An Antibody Fv Against an Enterobacterales Sigma Factor 70 Region 4 Type 2 Domain-Containing Protein

The target is an RNA polymerase sigma factor 70 region 4 type 2 domain-containing protein from Enterobacterales.

Target sequence: MLNLDIFWKLRLMFPELTESQFQVLMFYAFGSDNESIADILGCSVVAIKKTLQRIKQDLCIDKLETARIIYHSRIQTAMMAPDDFPKKYYEAMNKK

Starting binder, an antibody Fv with a heavy chain (HC) and a light chain (LC), each numbered sequentially as shown: VH: EVQLVESGGGLVQPGGSLRLSCATSGFDNDDVPTSWVRQPPGKALEWLGFIRNFLFRTTTEYSASVKGRFSISRDNSQSILYLQMNTLRAEDSATYYCARADEKNGEPGYWGQGTSVTVSS VL: DIVMTQSPSSLAVSAGEKVTMSCKSSQSLYSKTLGMDLLAWYQQKPGQSPKLLIYWADNRASGVPDRFTGSGSGTDFTLTINGVQAEDLAVYYCKQGLSRQTFGGGTKLELK

Modelled complex:
Amino acid sequence: MLNLDIFWKLRLMFPELTESQFQVLMFYAFGSDNESIADILGCSVVAIKKTLQRIKQDLCIDKLETARIIYHSRIQTAMMAPDDFPKKYYEAMNKK
Amino acid sequence: EVQLVESGGGLVQPGGSLRLSCATSGFDNDDVPTSWVRQPPGKALEWLGFIRNFLFRTTTEYSASVKGRFSISRDNSQSILYLQMNTLRAEDSATYYCARADEKNGEPGYWGQGTSVTVSS
Amino acid sequence: DIVMTQSPSSLAVSAGEKVTMSCKSSQSLYSKTLGMDLLAWYQQKPGQSPKLLIYWADNRASGVPDRFTGSGSGTDFTLTINGVQAEDLAVYYCKQGLSRQTFGGGTKLELK
Repeated sequence: MLNLDIFWKLRLMFPELTESQFQVLMFYAFGSDNESIADILGCSVVAIKKTLQRIKQDLCIDKLETARIIYHSRIQTAMMAPDDFPKKYYEAMNKK
Repeated sequence: EVQLVESGGGLVQPGGSLRLSCATSGFDNDDVPTSWVRQPPGKALEWLGFIRNFLFRTTTEYSASVKGRFSISRDNSQSILYLQMNTLRAEDSATYYCARADEKNGEPGYWGQGTSVTVSS
Repeated sequence: DIVMTQSPSSLAVSAGEKVTMSCKSSQSLYSKTLGMDLLAWYQQKPGQSPKLLIYWADNRASGVPDRFTGSGSGTDFTLTINGVQAEDLAVYYCKQGLSRQTFGGGTKLELK
């Protein structure tokens, strides 16, 4: 079972996204196809496709593959940083 | 427009049971952690418990004061949340709120107007 | 359970004054995993449902005016209102989210 506190630590690295969008991005970045993501999250494939389009808009990118790069880069940064870095990142990004 | 509406409150005898409903509408995502919170007349807010989203297997957690007597469940449509209250006591008399997590911060950020429960002989 | 103690239980101030109210927890609310204190402040105006003001001790929720400031860490937390306005008449609750959430007893704000 996914640990809630660890999930939220990583989620803080994506202030552009809602929690629901981050869930979709998380599974997408690890290579799950849309049918698998829909099954894991208990929703329709149409909802997953719409969410992926919204993620592109909110991250200001043209290709979903770029979202995977951003995901892994930010997660690696969070794993190597002090414990309070994701909170500080979230706060700094929300000031814009 | 987003709404949460609690219903099912009323007068009930001690030892009785009551089921409250929380209907949500206008949200893009129905699968969000949702809490029940009560407030006795003129008293402080009291968190009762919550139900988690599907990613966390829709698990529940309860306050010590109601654990074993109250249970939270979700309709298959995921637009209605229930609070089943059993073995009711006079001290359970309160206004009952449902409160939905804000997706940005995880705190209860969307609240209904509440439904009143009175436990009295 | 974590006990949340608020003080004062009530206070009265004139419009435009600075107001400070205290929330103390029976144990630290700092989450090492998250790097933050899991303390929130709620406002409840007469006859209304609660409204989230502050999360993670010092972050304002969306739409909350700048006059509301949360501060503190560990076991000692403060809500400050810089320049109280008439619409701030309410009861203010702190809540911990670390273990089986608990609210404080509330601080009632009145205008003179």

All structures and all changes in binding described here were computed; none was measured.

1. Round 1 combined three mutations, HC R57Y/HC G106W/LC T33N, and the variant scored far below the starting design, which remained the running best. In that design R57, in CDR-H2, had no lasting contact with the target, and G106, in CDR-H3, only grazed target W8. T33, in CDR-L1, lay against target D5 and I6. The model could not place the variant reliably, so its new contacts are unknown. One possible reason is that a bulky tryptophan was hard to fit where glycine had been, but the three changes cannot be separated.

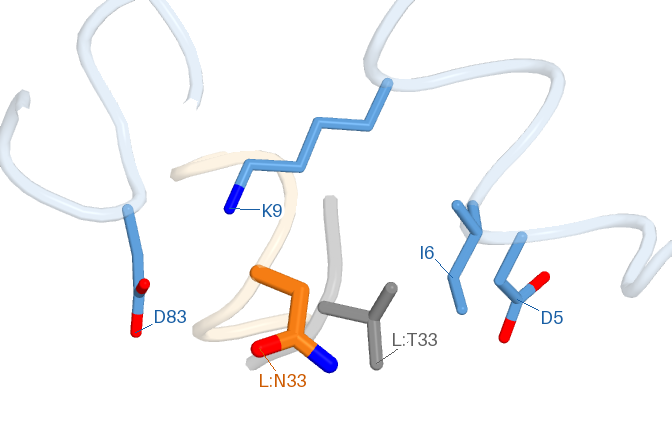
LC T33N, with the variant laid onto the earlier design's pose, near target D5, I6, K9 and D83; the old side chain is gray, the new one orange and the target blue. In every panel, a dashed line is a polar contact in that particular model; only those that persist from model to model count as bonds in the text.

2. In round 2, HC L55M/HC G106S came out behind in the prediction, and the starting design stayed the running best. L55, in CDR-H2, had been buried against target F7, Q23, F27 and L41, a largely greasy patch, while G106 again made only slight contact with W8. No trustworthy pose was obtained for the pair. Methionine is also nonpolar, so lost hydrophobicity is not an obvious cause; its more flexible side chain may have filled the patch less well.

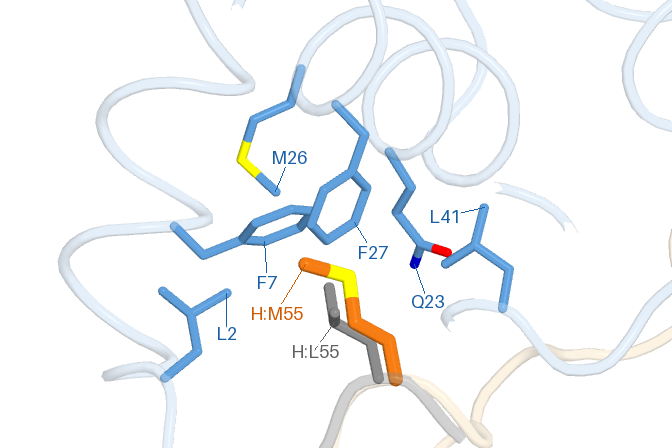
HC L55M near target L2, F7, Q23, M26, F27 and L41.

3. Round 3 tested HC E103D/LC M36I, and predicted affinity decreased, leaving the running best unchanged. In CDR-H3, the E103 side chain had hydrogen-bonded to target S20 and to the backbone of E19 and S20. D103 kept the backbone hydrogen bond to R11 and the packing on T18, but its only link to E19 ran backbone to backbone. In CDR-L1, I36 still lay on K87 as M36 had. Elsewhere, LC K32 lost its salt bridge with D83, while HC D28 gained one with R54. Aspartate's shorter side chain probably could not reach everything that glutamate had.

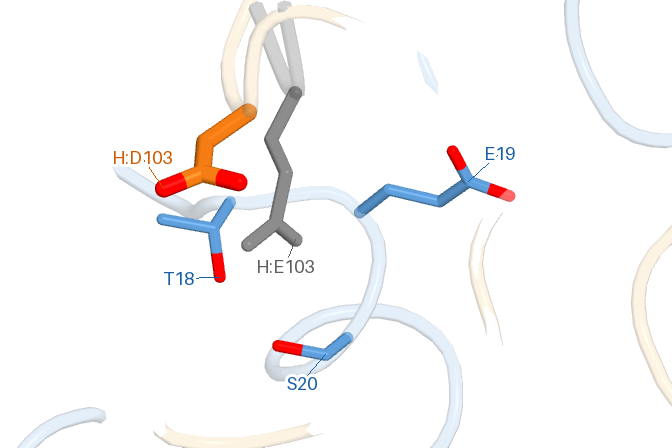
HC E103D near target T18, E19 and S20.

4. Round 4 paired the same CDR-H3 mutation with one in CDR-H2, HC F54K/HC E103D. The modelled interaction got weaker, and the starting design was kept. F54 had packed on target I40, L41 and G42; K54 made only faint contact with L41 and G42. D103 retained the backbone hydrogen bond to R11 but lost the other contacts of E103. New packing by HC N29 on S20 and by HC L55 on M26 did not make up the difference. A likely contributor is the exchange of an aromatic ring for a flexible charged chain over a mostly nonpolar surface.

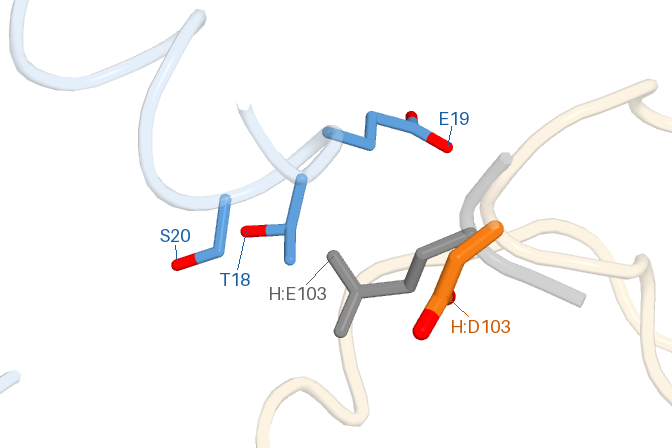
HC E103D near target T18, E19 and S20.

5. HC N29M/HC F54K, the pair tried in round 5, was predicted to be strongly damaging, so the running best again stood. N29, in CDR-H1, had hydrogen-bonded to target S20, and F54 had covered I40, L41 and G42. No dependable pose emerged for the variant. Methionine cannot replace the polar side chain of asparagine in a hydrogen bond, which may have added to the cost of losing the phenylalanine ring, though the two effects were not isolated.

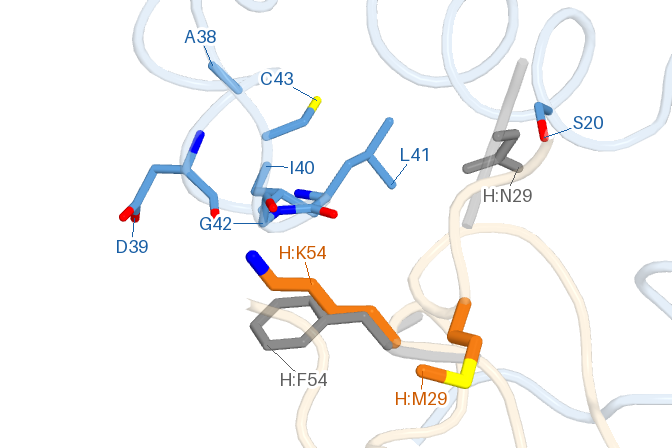
HC N29M and HC F54K, with the variant laid onto the earlier design's pose, near target S20, A38, D39, I40, L41, G42 and C43.

6. Round 6 changed three CDR-H3 residues together, HC E103D/HC K104F/HC G106R, and the variant scored far above the starting design, becoming the new running best. K104 had offered only a backbone hydrogen bond to target Y90. F104 instead packed on R11, L12, P15 and Y90, and its backbone hydrogen-bonded to W8. R106 lay against W8 and formed a salt bridge with E19, where G106 had done little. D103 gave up the contacts of E103 and sat near the like-charged E19. The gain plausibly came from added aromatic surface and a new charge pair, but the trio was never split.

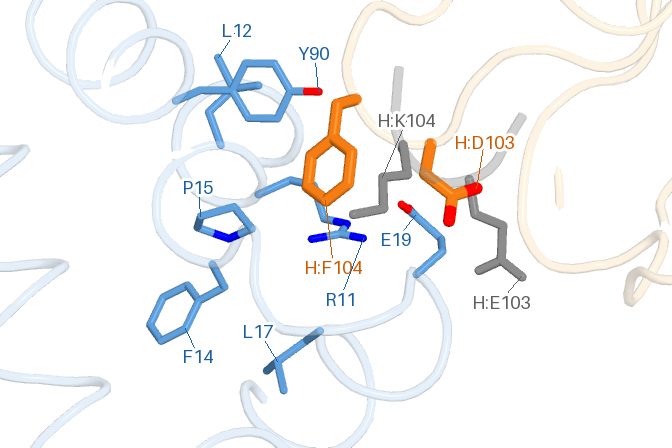
HC E103D and HC K104F near target R11, L12, F14, P15, L17, E19 and Y90.

7. Against this new running best, round 7 tried HC F56I/HC F104E/LC W56G. It fell far behind in the prediction and was dropped. HC F56, in CDR-H2, had packed on target L2, L4 and F7; F104 had covered R11, L12, P15 and Y90; and LC W56, in CDR-L2, had rested on W8, L12, K87 and Y90. The variant's pose was too uncertain to read. All three mutations removed an aromatic ring from a partly hydrophobic contact, which may explain the large drop.

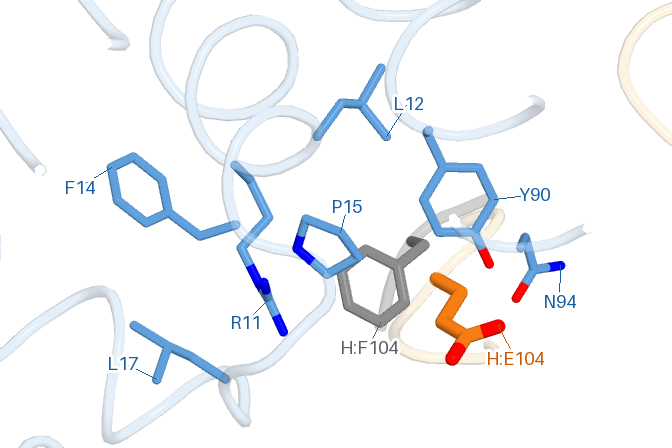
HC F104E, with the variant laid onto the earlier design's pose, near target R11, L12, F14, P15, L17, Y90 and N94.

8. HC F104L/HC N105Q, in round 8, scored below the running best, which was retained. L104 kept every listed contact of F104: the backbone hydrogen bond to target W8 and the packing on R11, L12, P15 and Y90. Q105 even gained a hydrogen bond to Y90, where N105 had only skimmed W8. HC V32 lost its packing on E19, while HC R52 exchanged contact with L4 for a salt bridge with E19. The contacts therefore do not clearly explain the result; the loss of aromaticity at 104 is one possibility.

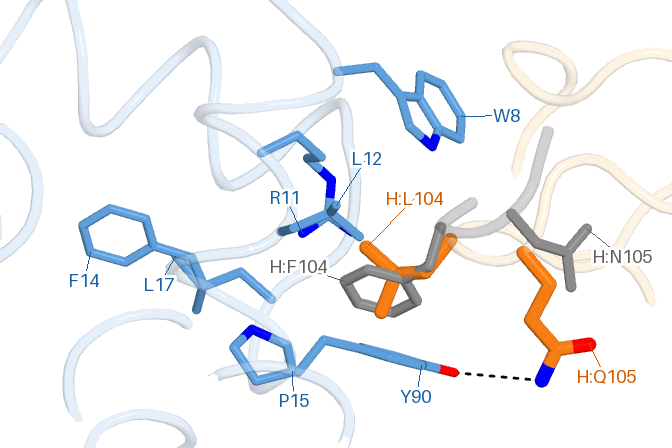
HC F104L and HC N105Q near target W8, R11, L12, F14, P15, L17 and Y90.

9. Round 9 introduced HC R57L/HC R106P, and predicted affinity decreased sharply, so the running best was unchanged. R57 had made only marginal contact with target M1, whereas R106 had packed on W8 and paired with E19. The replacement contacts could not be modelled with confidence. Proline carries no charge, so the salt bridge to E19 could not survive, a probable part of the penalty.

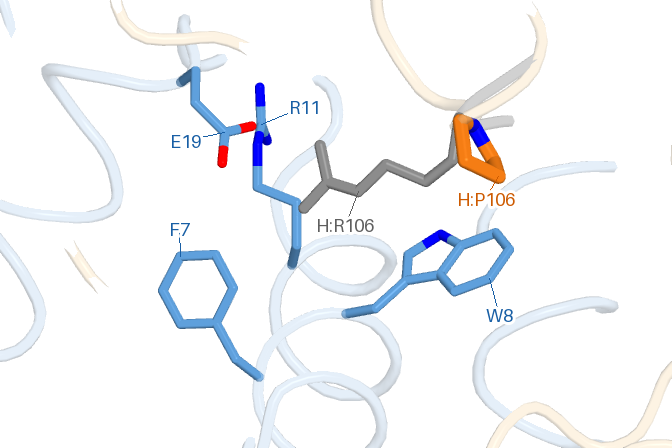
HC R106P, with the variant laid onto the earlier design's pose, near target F7, W8, R11 and E19.

10. The CDR-L1 pair LC L34Y/LC M36E was tested in round 10 and was predicted to be severely damaging; the running best held. L34 had packed on target D5, W8 and K9, and M36 on K87. The variant had no reliable pose. Glutamate's charge might have been expected to suit K87, yet any such benefit did not rescue the pair, perhaps because both mutations replaced nonpolar side chains with more polar ones.

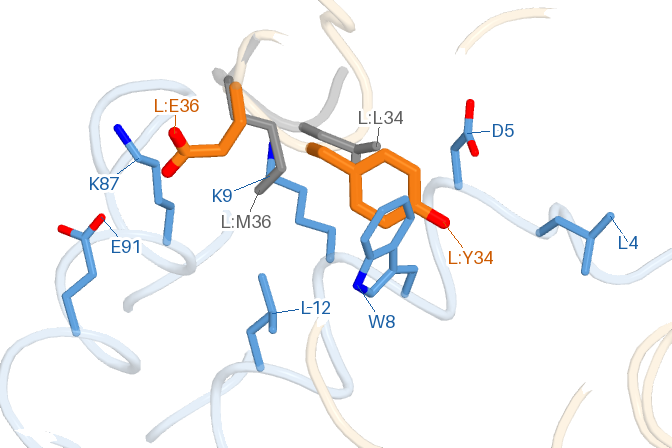
LC L34Y and LC M36E, with the variant laid onto the earlier design's pose, near target L4, D5, W8, K9, L12, K87 and E91.

11. Round 11 brought together HC R57I/LC M36L/LC W56V, which ranked far below the running best and was set aside. R57 had only brushed target M1 and M36 had packed on K87, while W56 had covered W8, L12, K87 and Y90. Again the model gave no firm placement. Valine is much smaller than tryptophan and has no ring, so lost coverage at LC 56 is a reasonable suspicion, not an isolated effect.

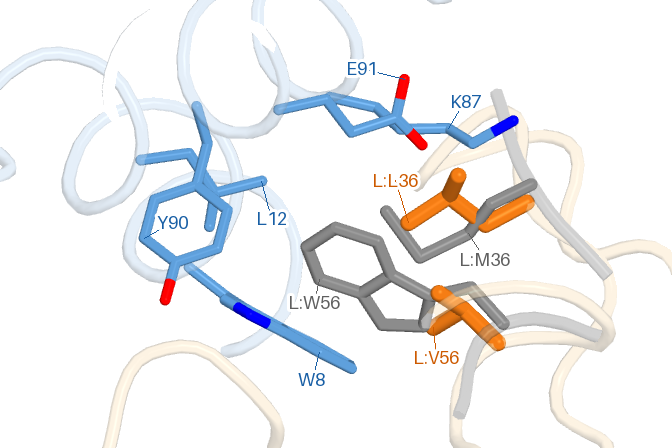
LC M36L and LC W56V, with the variant laid onto the earlier design's pose, near target W8, L12, K87, Y90 and E91.

12. In round 12, HC R52G/LC L38Y came out far behind, and the running best was kept. R52, in CDR-H2, had packed on target L4, and G52 made no lasting contact. In CDR-L1, L38 had lain on W8; Y38 turned to D5, packing on it and hydrogen-bonding to it. The whole pose shifted, and HC V32 lost E19, HC F54 lost L41 and HC L55 lost L2. The new polar contact with D5 was probably poor compensation for this wider loss of packing.

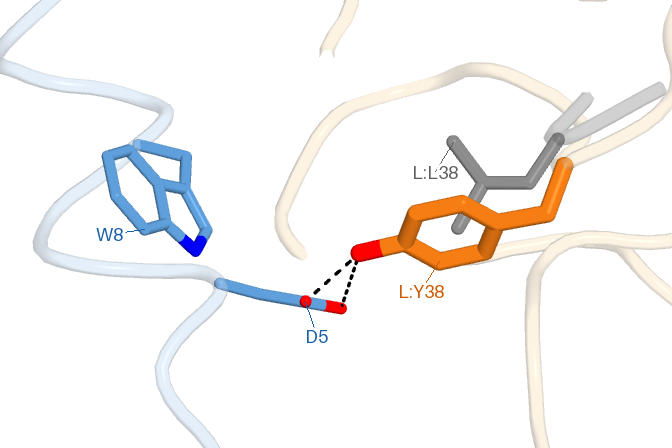
LC L38Y near target D5 and W8.

13. HC D31R/LC W56L, the round 13 pair, was predicted to weaken binding greatly, and the running best did not change. D31, in CDR-H1, had packed on target E19, and W56 had spread over W8, L12, K87 and Y90. No pose could be trusted. Arginine near E19 looks favorable by charge alone, so D31R offers no simple explanation; the loss of tryptophan's large aromatic surface may matter more.

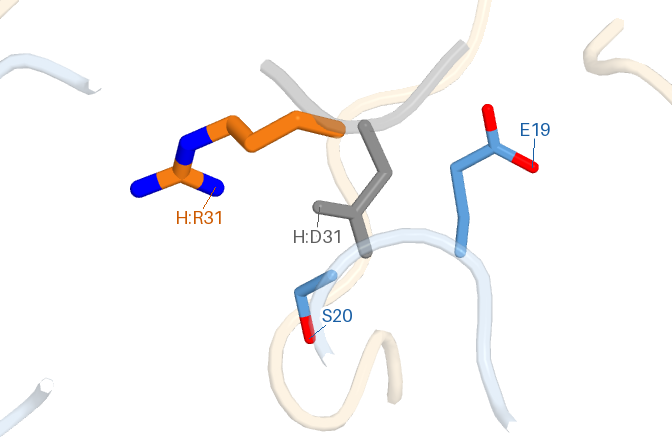
HC D31R, with the variant laid onto the earlier design's pose, near target E19 and S20.

14. Round 14 joined HC N53S/HC F104H, and the modelled interaction became much weaker, so the variant was rejected. N53, in CDR-H2, had only a slight contact with target Q23, which S53 lost. H104 hydrogen-bonded to R11, packed on T18 and made a backbone hydrogen bond to Y90, but gave up F104's packing on R11, L12, P15 and Y90. HC V32 also left E19. Although histidine is aromatic, its more polar ring seems a poorer match for this partly greasy site.

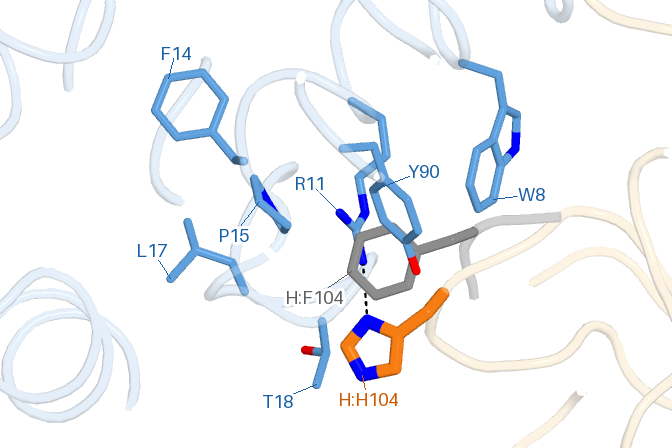
HC F104H near target W8, R11, F14, P15, L17, T18 and Y90.

15. Round 15 placed an arginine on each chain, HC F54R/LC S31R, and the variant came out ahead in the prediction, replacing the running best. R54 lost the packing of F54 on target I40, L41 and G42 but hydrogen-bonded to the backbone of D39. R31, in CDR-L1, formed a salt bridge with D5, a residue that S31 had not engaged. LC T33 also exchanged packing on D5 for a hydrogen bond to it. The new opposite-charge pair at D5 is a likely source of the gain, though the two mutations were not tested apart.

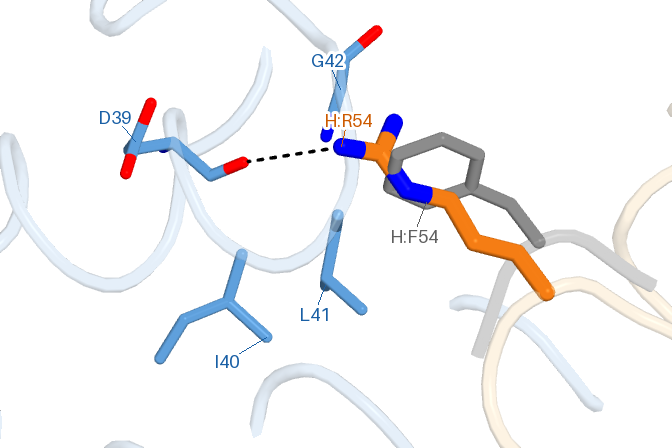
HC F54R near target D39, I40, L41 and G42.

16. Round 16 tested HC N53S/HC F104K/LC T33E on the updated design. It scored far below the running best, which was retained. S53 kept the faint contact with target Q23. K104 hydrogen-bonded to the backbone of P15 and, through its own backbone, to Y90, but the packing of F104 was gone. E33 replaced T33's hydrogen bonds to D5 and K9 with a like charge near D5. Lost nonpolar packing and this repulsion both probably contributed.

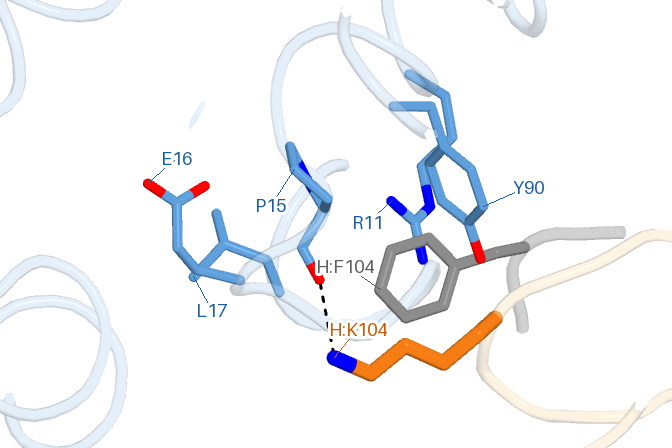
HC F104K near target R11, P15, E16, L17 and Y90, with the earlier binder laid onto the new pose.

The best design overall is the one from round 15, which carries HC F54R/E103D/K104F/G106R and LC S31R and is predicted to bind far better than the start.

Final design: VH: EVQLVESGGGLVQPGGSLRLSCATSGFDNDDVPTSWVRQPPGKALEWLGFIRNRLFRTTTEYSASVKGRFSISRDNSQSILYLQMNTLRAEDSATYYCARADDFNREPGYWGQGTSVTVSS VL: DIVMTQSPSSLAVSAGEKVTMSCKSSQSLYRKTLGMDLLAWYQQKPGQSPKLLIYWADNRASGVPDRFTGSGSGTDFTLTINGVQAEDLAVYYCKQGLSRQTFGGGTKLELK

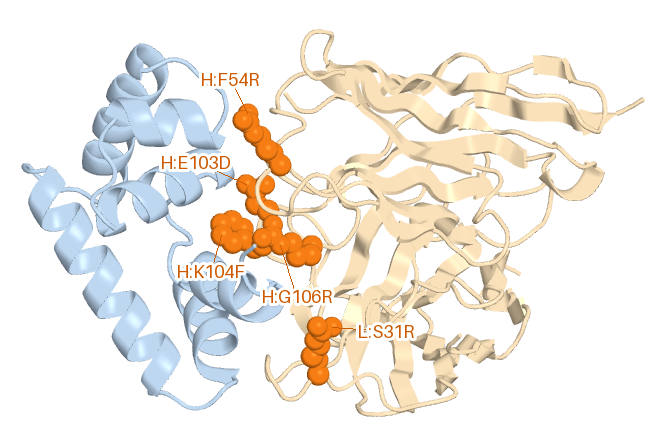
The whole final complex, with the target pale blue, the binder pale orange and the side chains that differ from the start shown as orange spheres.

What this target wants from a binder, as far as the predictions go, is aromatic and nonpolar surface framed by well-placed charge. At HC 104 they favor phenylalanine, over target R11, L12, P15 and Y90; leucine, histidine, lysine and glutamate all did worse, though always with other mutations. LC 56 appears to need tryptophan across W8, L12, K87 and Y90, since glycine, valine and leucine each appeared in a failed combination. HC L55 and F56, and LC L34, M36 and L38, support keeping nonpolar side chains against the target's greasy patches, with the same caution about combined changes.

Charge is favored where it meets its opposite: arginine at HC 106 beside E19, and at LC 31 beside D5. An acid at LC 33, close to D5, is best avoided. At HC 54, arginine fared well together with LC S31R, whereas lysine appeared only in weaker variants, so positive charge alone is not the lesson. Aspartate at HC 103 depends on its surroundings, having failed in two pairs yet belonged to the successful trio. Proline at HC 106 and the tested replacements of HC R57 also look unpromising, but none was judged alone.